User: The target is a DsrE family protein from Skermanella.

Target sequence: MGPAVRRLAAALVLAGAAFGGAGHSPASADTVLASPEPSPEAPRRLLLQLTSSDEKDINNLFYNAVNVQDFYGQDNAEVVIVAFGAGMQALYADVSPVAERVRSLMRYGVAFIGCANTMKTQNRTPADLIPGVEVVTAGVAEIVERQLAGWVYVRP

Starting binder: NEERRRRRLHRRRRLNWRFRRADEDPEERELLEEVLEFLDAIEDYIEEEGLDVFINELLGGEMEPGLTLEETLQRLEERIIRRIEEERRRQQ

Predicted complex (target, then binder):
Amino acid sequence: MGPAVRRLAAALVLAGAAFGGAGHSPASADTVLASPEPSPEAPRRLLLQLTSSDEKDINNLFYNAVNVQDFYGQDNAEVVIVAFGAGMQALYADVSPVAERVRSLMRYGVAFIGCANTMKTQNRTPADLIPGVEVVTAGVAEIVERQLAGWVYVRP
Amino acid sequence: NEERRRRRLHRRRRLNWRFRRADEDPEERELLEEVLEFLDAIEDYIEEEGLDVFINELLGGEMEPGLTLEETLQRLEERIIRRIEEERRRQQ
């Protein structure tokens, strides 16, 4: 075996290692998806409860809604936020400390649902809501019925 | 465009939940598709002719000023759904 053949063999080995290394960097450990994987036709369906008037709690909830959309892909995740009790403050256009963030999330496809029973107790009507907020009679019942329909409930 | 596609995907998802009986009721399915078709057609009209034209000429100026396209469509969606839900309650 001549010296030129050994240099050529060494070059091929080095080229192979470089290509292999470049194509297969180890990924960090990440969540393993359950089957079937989500799609636009069958998205992951996330149900988030909003019952705090504390802006830090509200912003943390919203951050998690964004994280879910980013993780699965916006078209592969359907996110609904159900508010009742003190959480309704985030949805009133005149007093919400986060009104612009609510509007932003709605543009990204997050649905917001308010509780009519809470609104009645707080002397509010649907006209007080940020445009696009939906209303149900009882926020707790909406959460129950969505879970029975297979939505995944998370309270971050 | 991609934004229009996503608006329509989100619209269908919201209405699918409100009309979830459509899976078992052909009349509900027909109503769902009619509402979606109507809202999609309104969106097309607004994108072609302008939001101000829509509000002034078709609604007679009876929409909140300063709403975006998406906000206007969601207001119309809310009005339609509220009327349908009112009709359902009357039939109970």

All structures and binding effects here are computed predictions, not measurements.

Assess whether the first step, H10W/R88K, is likely to gain or lose affinity for the target.

Expert: It is predicted to lose affinity. The binder's H10, in helix 1, rests against target G109, while R88 in helix 4 has no lasting contact. The variant cannot be placed reliably, so the effect of the larger ring is unknown. The starting design remains the running best.

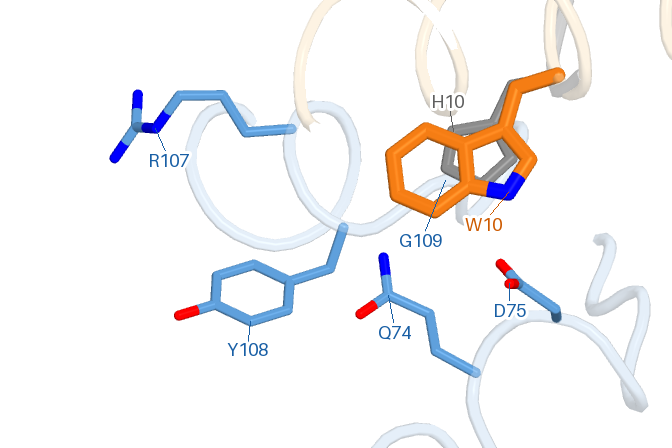
H10W overlaid on the starting pose near target R107, Y108 and G109, with the old side chain gray, the new one orange and target residues blue. Here and below, any dashes link polar atoms that lie close in one sampled model; the description keeps to bonds found in a majority of the models.

User: Does H10W/E62P lose affinity?

Expert: Yes, a loss is predicted, and both changes are dropped. The binder's E62 lies in a loop and has no regular partner on the target. Proline removes its charge and restricts the backbone, but with no dependable pose, neither change can be singled out.

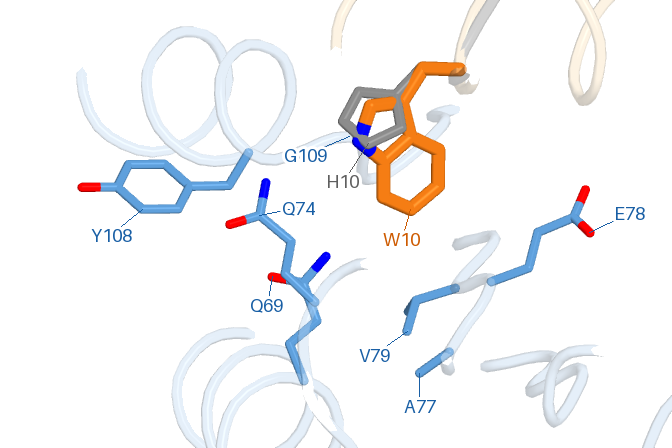
H10W overlaid on the starting pose near target Q74, Y108 and G109.

User: Should I expect E62P/I84V to leave binding intact, or change it?

Expert: Expect a change for the worse, so the running best stands. Neither the binder's E62 nor I84, in helix 4, holds a contact with the target, and the variant's pose is uncertain. The contacts do not explain this loss.

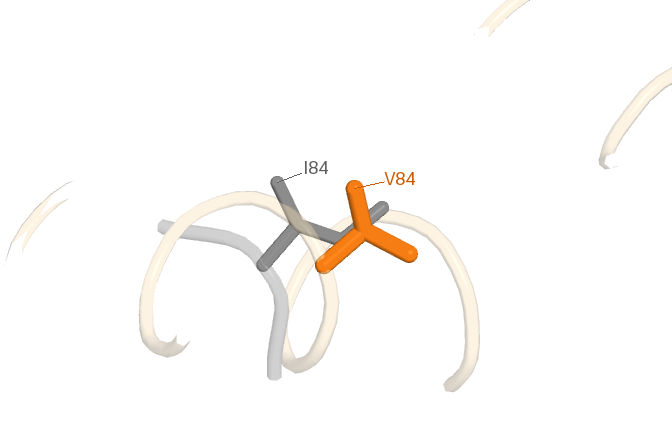
I84V overlaid on the starting pose, with no target residue close enough to draw.

User: Following H10W/E28D, how does the binder compare with the running best?

Expert: It is predicted to bind comparably, and is not kept. The binder's W10 lies against target R107, Y108 and G109, where histidine reached only G109. Position 28, in helix 3, stays clear of the target with either acid. Tryptophan can therefore fit, though its broader contact brings no net benefit in this pair.

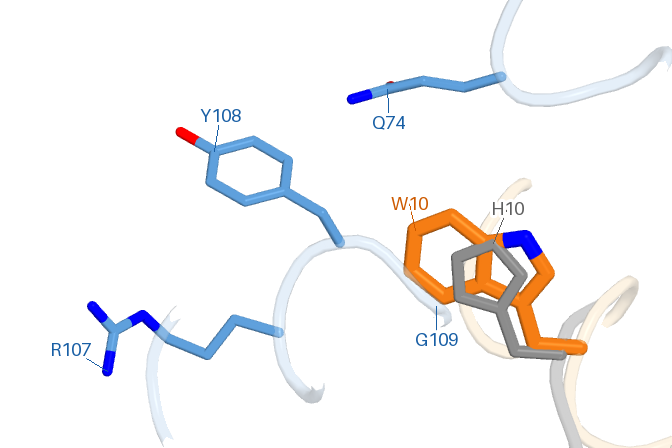
H10W beside target Q74, R107, Y108 and G109.

User: Is H10W/R82E likely to gain or lose affinity?

Expert: It is likely to lose affinity, and is set aside. The binder's R82, in helix 4, only grazes target P126, and glutamate reverses its charge. No reliable pose emerges. Since W10 was tolerated alongside D28, R82E may contribute, but it is not tested alone.

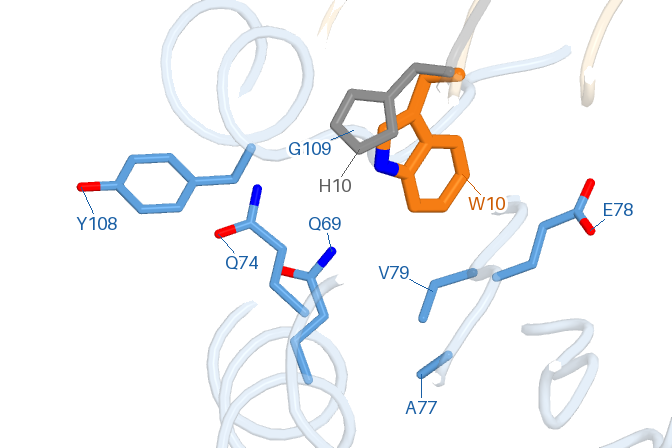
H10W overlaid on the starting pose near target Q74, Y108 and G109.

User: Does E71F lose affinity?

Expert: Yes, the predicted loss is large, and E71 stays. This binder residue, in helix 4, leans on target P131. Aromatic rings often stack well on proline, yet this variant has no convincing pose. The ring may be too bulky here, or the glutamate's charge may matter.

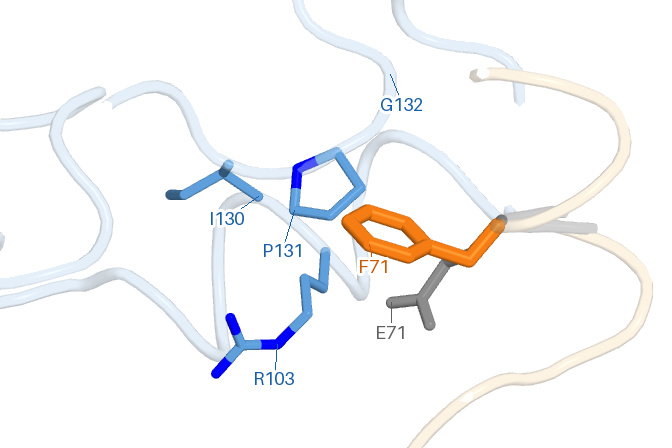
E71F overlaid on the starting pose near target R103, P131 and G132.

User: Should I expect W17E/R75V to preserve binding or change it?

Expert: Expect it to become much worse, so neither change is kept. The binder's W17, in helix 1, hydrogen-bonds to target E142 and lies against R146 and A149. Its R75, in helix 4, touches target P131. The variant's placement is unresolved. Glutamate would remove the broad ring and put an acid near E142, a plausible cause, although valine also shortens the reach toward P131.

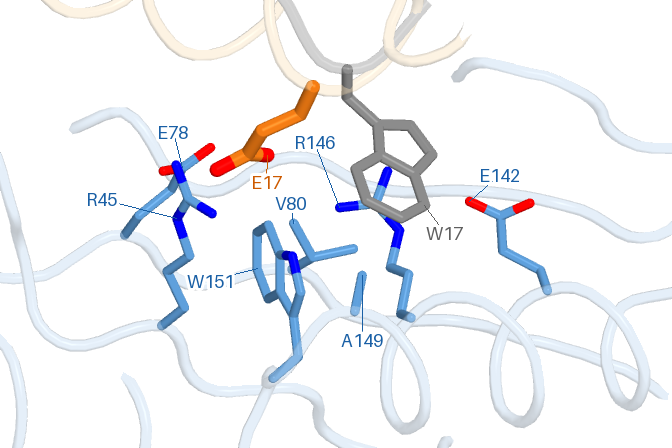
W17E overlaid on the starting pose near target E142, R146, A149 and W151.

User: After R5E/E71Q, how does binding compare with the running best?

Expert: It is predicted to be weaker, and the pair is dropped. The binder's R5, in helix 1, forms a salt bridge with target D75, which glutamate would be expected to repel. Glutamine keeps the size of the binder's E71, next to target P131, but removes its charge. Without a trustworthy pose, either could be responsible.

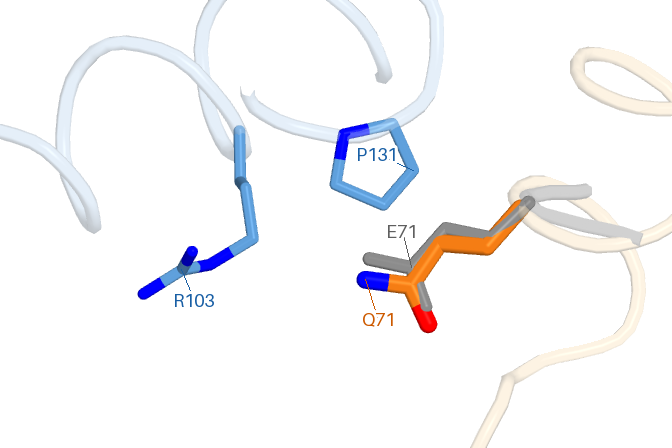
E71Q overlaid on the starting pose near target R103 and P131.

User: Assess whether H10W/E62F is likely to gain or lose affinity.

Expert: It is likely to lose a great deal, leaving the running best unchanged. Besides enlarging the binder residue against target G109, it puts a hydrophobic ring in a loop position that had no stable contact. The pose is undetermined, and the old contacts do not account for the size of the loss.

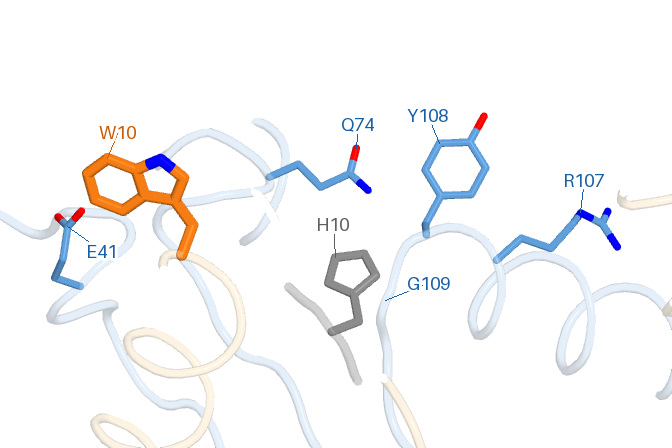
H10W overlaid on the starting pose near target R107, Y108 and G109.

User: Does H10W/F54H lose affinity?

Expert: No, it is predicted to gain substantially, and it becomes the running best. The binder's W10 again extends from target G109 to R107 and Y108, while loop position 54 has no persistent contact before or after.

The pose also shifts. The binder's R14 gains a hydrogen bond to the backbone of target G132, and its W17 reaches target W151. In exchange, binder R18 loses its salt bridge with target E134, and binder E71 and Q74 leave target P131 and G132, respectively. W10 made the same contacts with E28D for no gain, so the benefit may come from the new seating, through F54H or the combination.

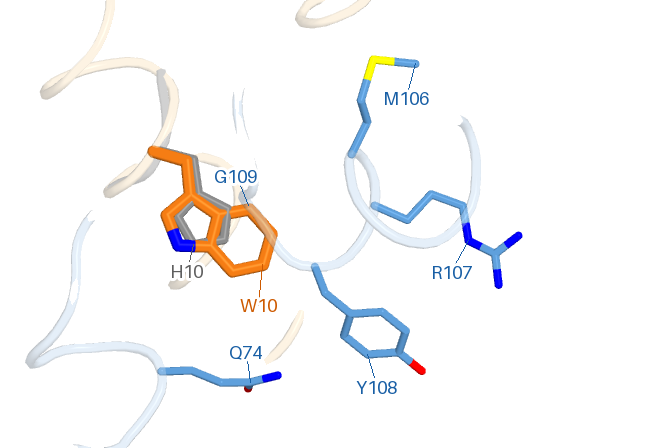
H10W beside target Q74, M106, R107, Y108 and G109.

User: Should I expect R13A/E57K to leave binding intact?

Expert: No, expect a sharp decline, and the running best stands. The binder's R13, in helix 1, hydrogen-bonds to the backbone of target P40 and D75 and rests against P43 and E78. Alanine has neither the reach nor the donors for this. The binder's loop residue E57, which only brushes target P131 and G132, reverses charge. Losing R13 is a plausible cause, but the changes come together and the pose is unreliable.

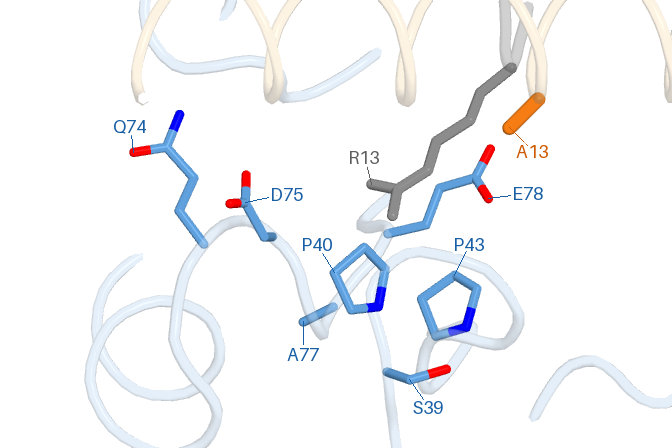
R13A beside target P40, P43, D75 and E78.

User: Following R14G, how does the binder compare with the running best?

Expert: It is predicted to bind far worse, so R14 stays. Glycine removes the binder side chain that hydrogen-bonds to the backbone of target G132, and it may also loosen helix 1. The variant has no settled pose to distinguish these effects.

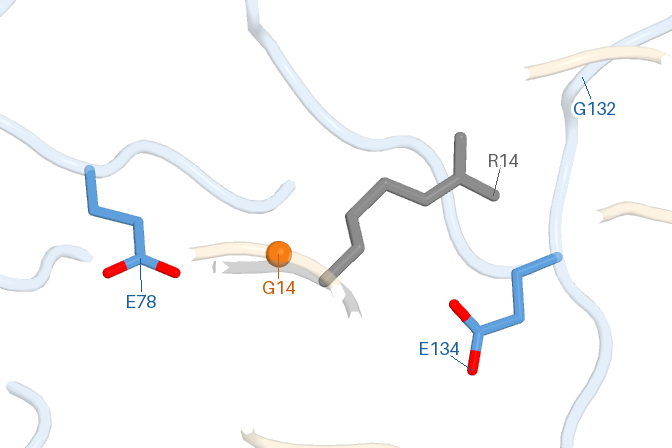
R14G overlaid on the running best's pose near target E78, G132 and E134.

User: Is E62P on its own likely to gain or lose affinity?

Expert: It is likely to gain affinity, and it is carried forward. In the running best, the binder's E62 touches target P126. Proline keeps that contact and adds V135, and its nonpolar ring plausibly suits these neighbors better than an acid does. The earlier pairs containing E62P fared worse, but they had other partner changes and began from a pose in which this position made no lasting contact.

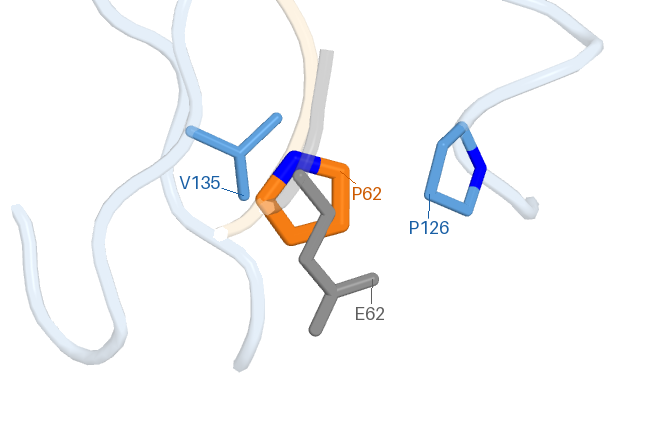
E62P beside target P126 and V135.

User: Does V35F/R88K lose affinity?

Expert: No, a gain is predicted, and both changes join the running best. Neither binder position, 35 in helix 3 or 88 in helix 4, engages the target before or after, so the contacts offer no explanation. An effect on the binder's own fold is possible.

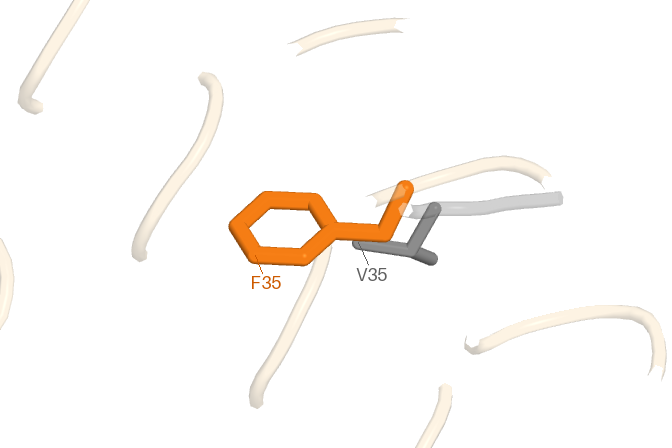
V35F, with no target residue close enough to draw.

User: Should I expect W17E/G61I to leave binding intact, or change it?

Expert: Expect a large change for the worse, so both are dropped. The binder's W17 now lies against target R45, R146, A149 and W151 and hydrogen-bonds to E142. Its loop residue G61 makes a backbone-to-backbone hydrogen bond with target V133, which a branched side chain could disturb. No dependable pose is found. Both W17E variants do badly, suggesting the ring matters, although neither isolates it.

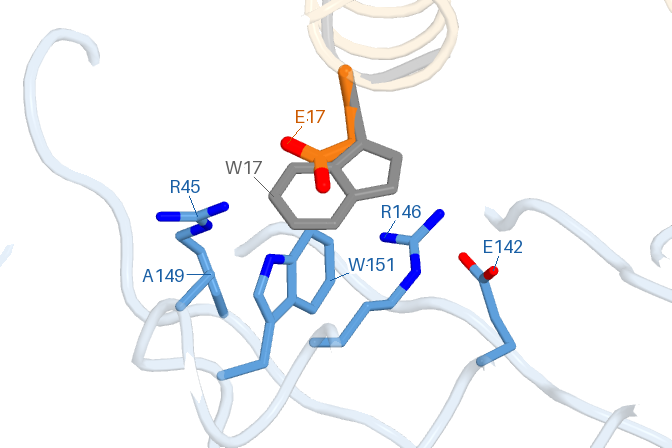
W17E overlaid on the running best's pose near target R45, E142, R146, A149 and W151.

User: With R5N/E57M, how does binding compare with the running best?

Expert: It is predicted to be much weaker, and the pair is not kept. The binder's N5 loses the salt bridge that arginine made with target D75. Its M57, like the glutamate before it, touches target P131 and forms a backbone hydrogen bond with G132. An unfavorable approach of binder E2 to target D75 also disappears, without rescuing the design. The missing salt bridge is the clearest suspect, though the lost charge at 57 may count too.

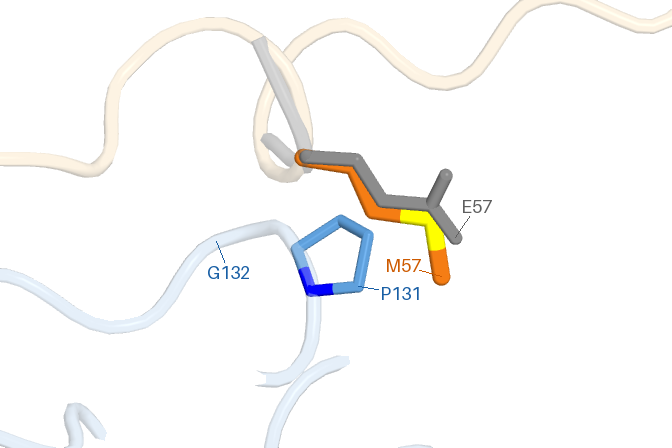
E57M beside target P131 and G132.

User: Assess whether R5E/R13E is likely to gain or lose affinity.

Expert: It is likely to lose heavily, so both arginines stay. The binder's R5 pairs with target D75, and its R13 donates hydrogen bonds to the backbone of target P40 and D75. Glutamates can do neither and would bring negative charge toward target D75 and E78. Repulsion is a reasonable inference, though the variant cannot be positioned with confidence.

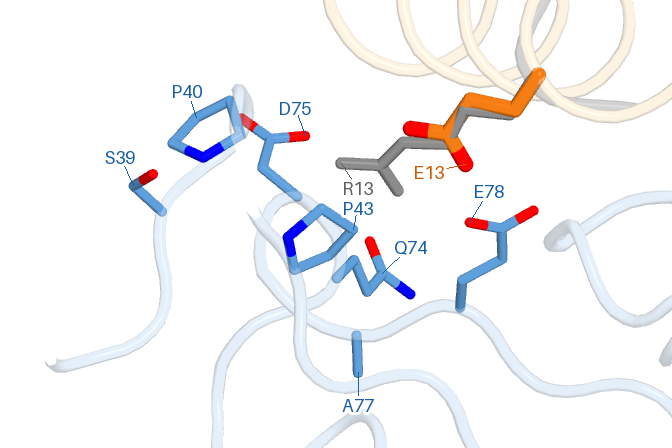
R13E overlaid on the running best's pose near target P40, P43, D75 and E78.

User: Does R6L/N56P lose affinity?

Expert: No, it is predicted to gain, and it becomes the running best. The binder's R6, in helix 1, made a hydrogen bond with target Q74 and a salt bridge with D75. Leucine gives these up but packs against both residues. In the binder's loop, N56 only skimmed target M106 and G132, whereas proline settles against M106, a fitting nonpolar partner.

Elsewhere, binder R13 adds a hydrogen bond to the backbone of target A77, binder H54 meets target R107, and binder E57 forms a salt bridge with R107. These gains may outweigh the lost bonds, but neither change can be credited alone.

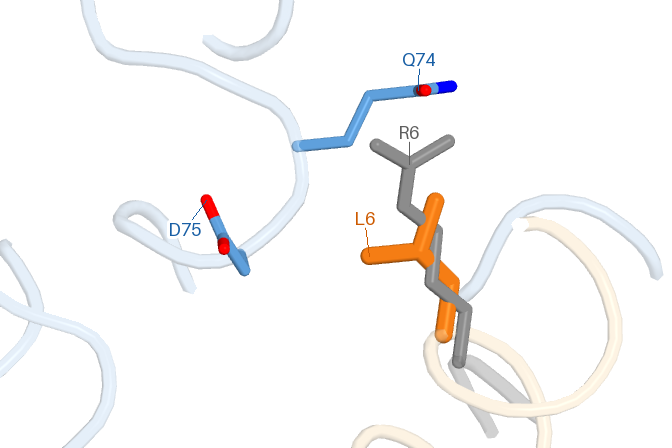
R6L beside target Q74 and D75.

User: Which design is best overall?

Expert: The one carrying R6L/H10W/V35F/F54H/N56P/E62P/R88K. It is predicted to bind far better than the starting design, with a confidently modeled interface.

Final sequence: NEERRLRRLWRRRRLNWRFRRADEDPEERELLEEFLEFLDAIEDYIEEEGLDVHIPELLGGPMEPGLTLEETLQRLEERIIRRIEEEKRRQQ

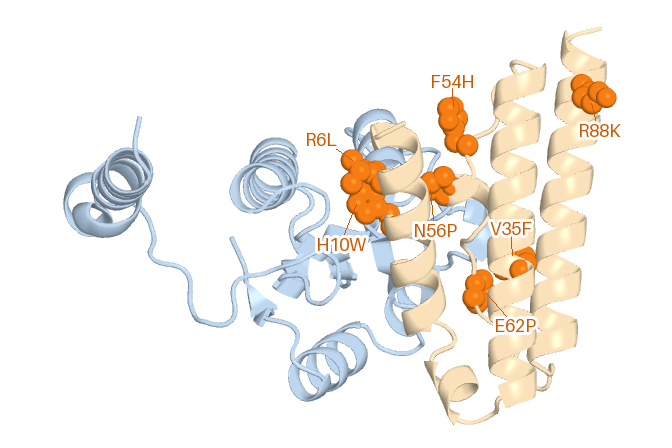
The final complex, with the target pale blue, the binder pale orange and side chains that differ from the start as orange spheres.

User: What does this target want from a binder?

Expert: The predictions favor an interface carried by helix 1 and a loop. On the binder's helix, they favor arginine at 5 for target D75, at 13 for the backbone of target P40, D75 and A77, and at 14 for target G132 and E134. A broad aromatic ring suits 17, against target R146, A149 and W151. Tryptophan at 10 fits against target Q74, Y108 and G109, though it comes with a gain only alongside H54. Leucine can serve at 6, at least with P56.

In the binder's loop, they favor prolines at 56 and 62, for target M106 and for target P126 and V135, respectively. H54 rests on target R107, and an acid at 57 pairs with target R103 and R107. The backbones of binder E57 and G61 bond to target G132 and V133.

The predictions argue against glycine at 14 and, in the starting pose, phenylalanine at 71. With less certainty, because these changes come in pairs, they also disfavor removing the positive charge at 5 or 13, placing an acid at 17, replacing the acid at 57, and adding bulk at 61.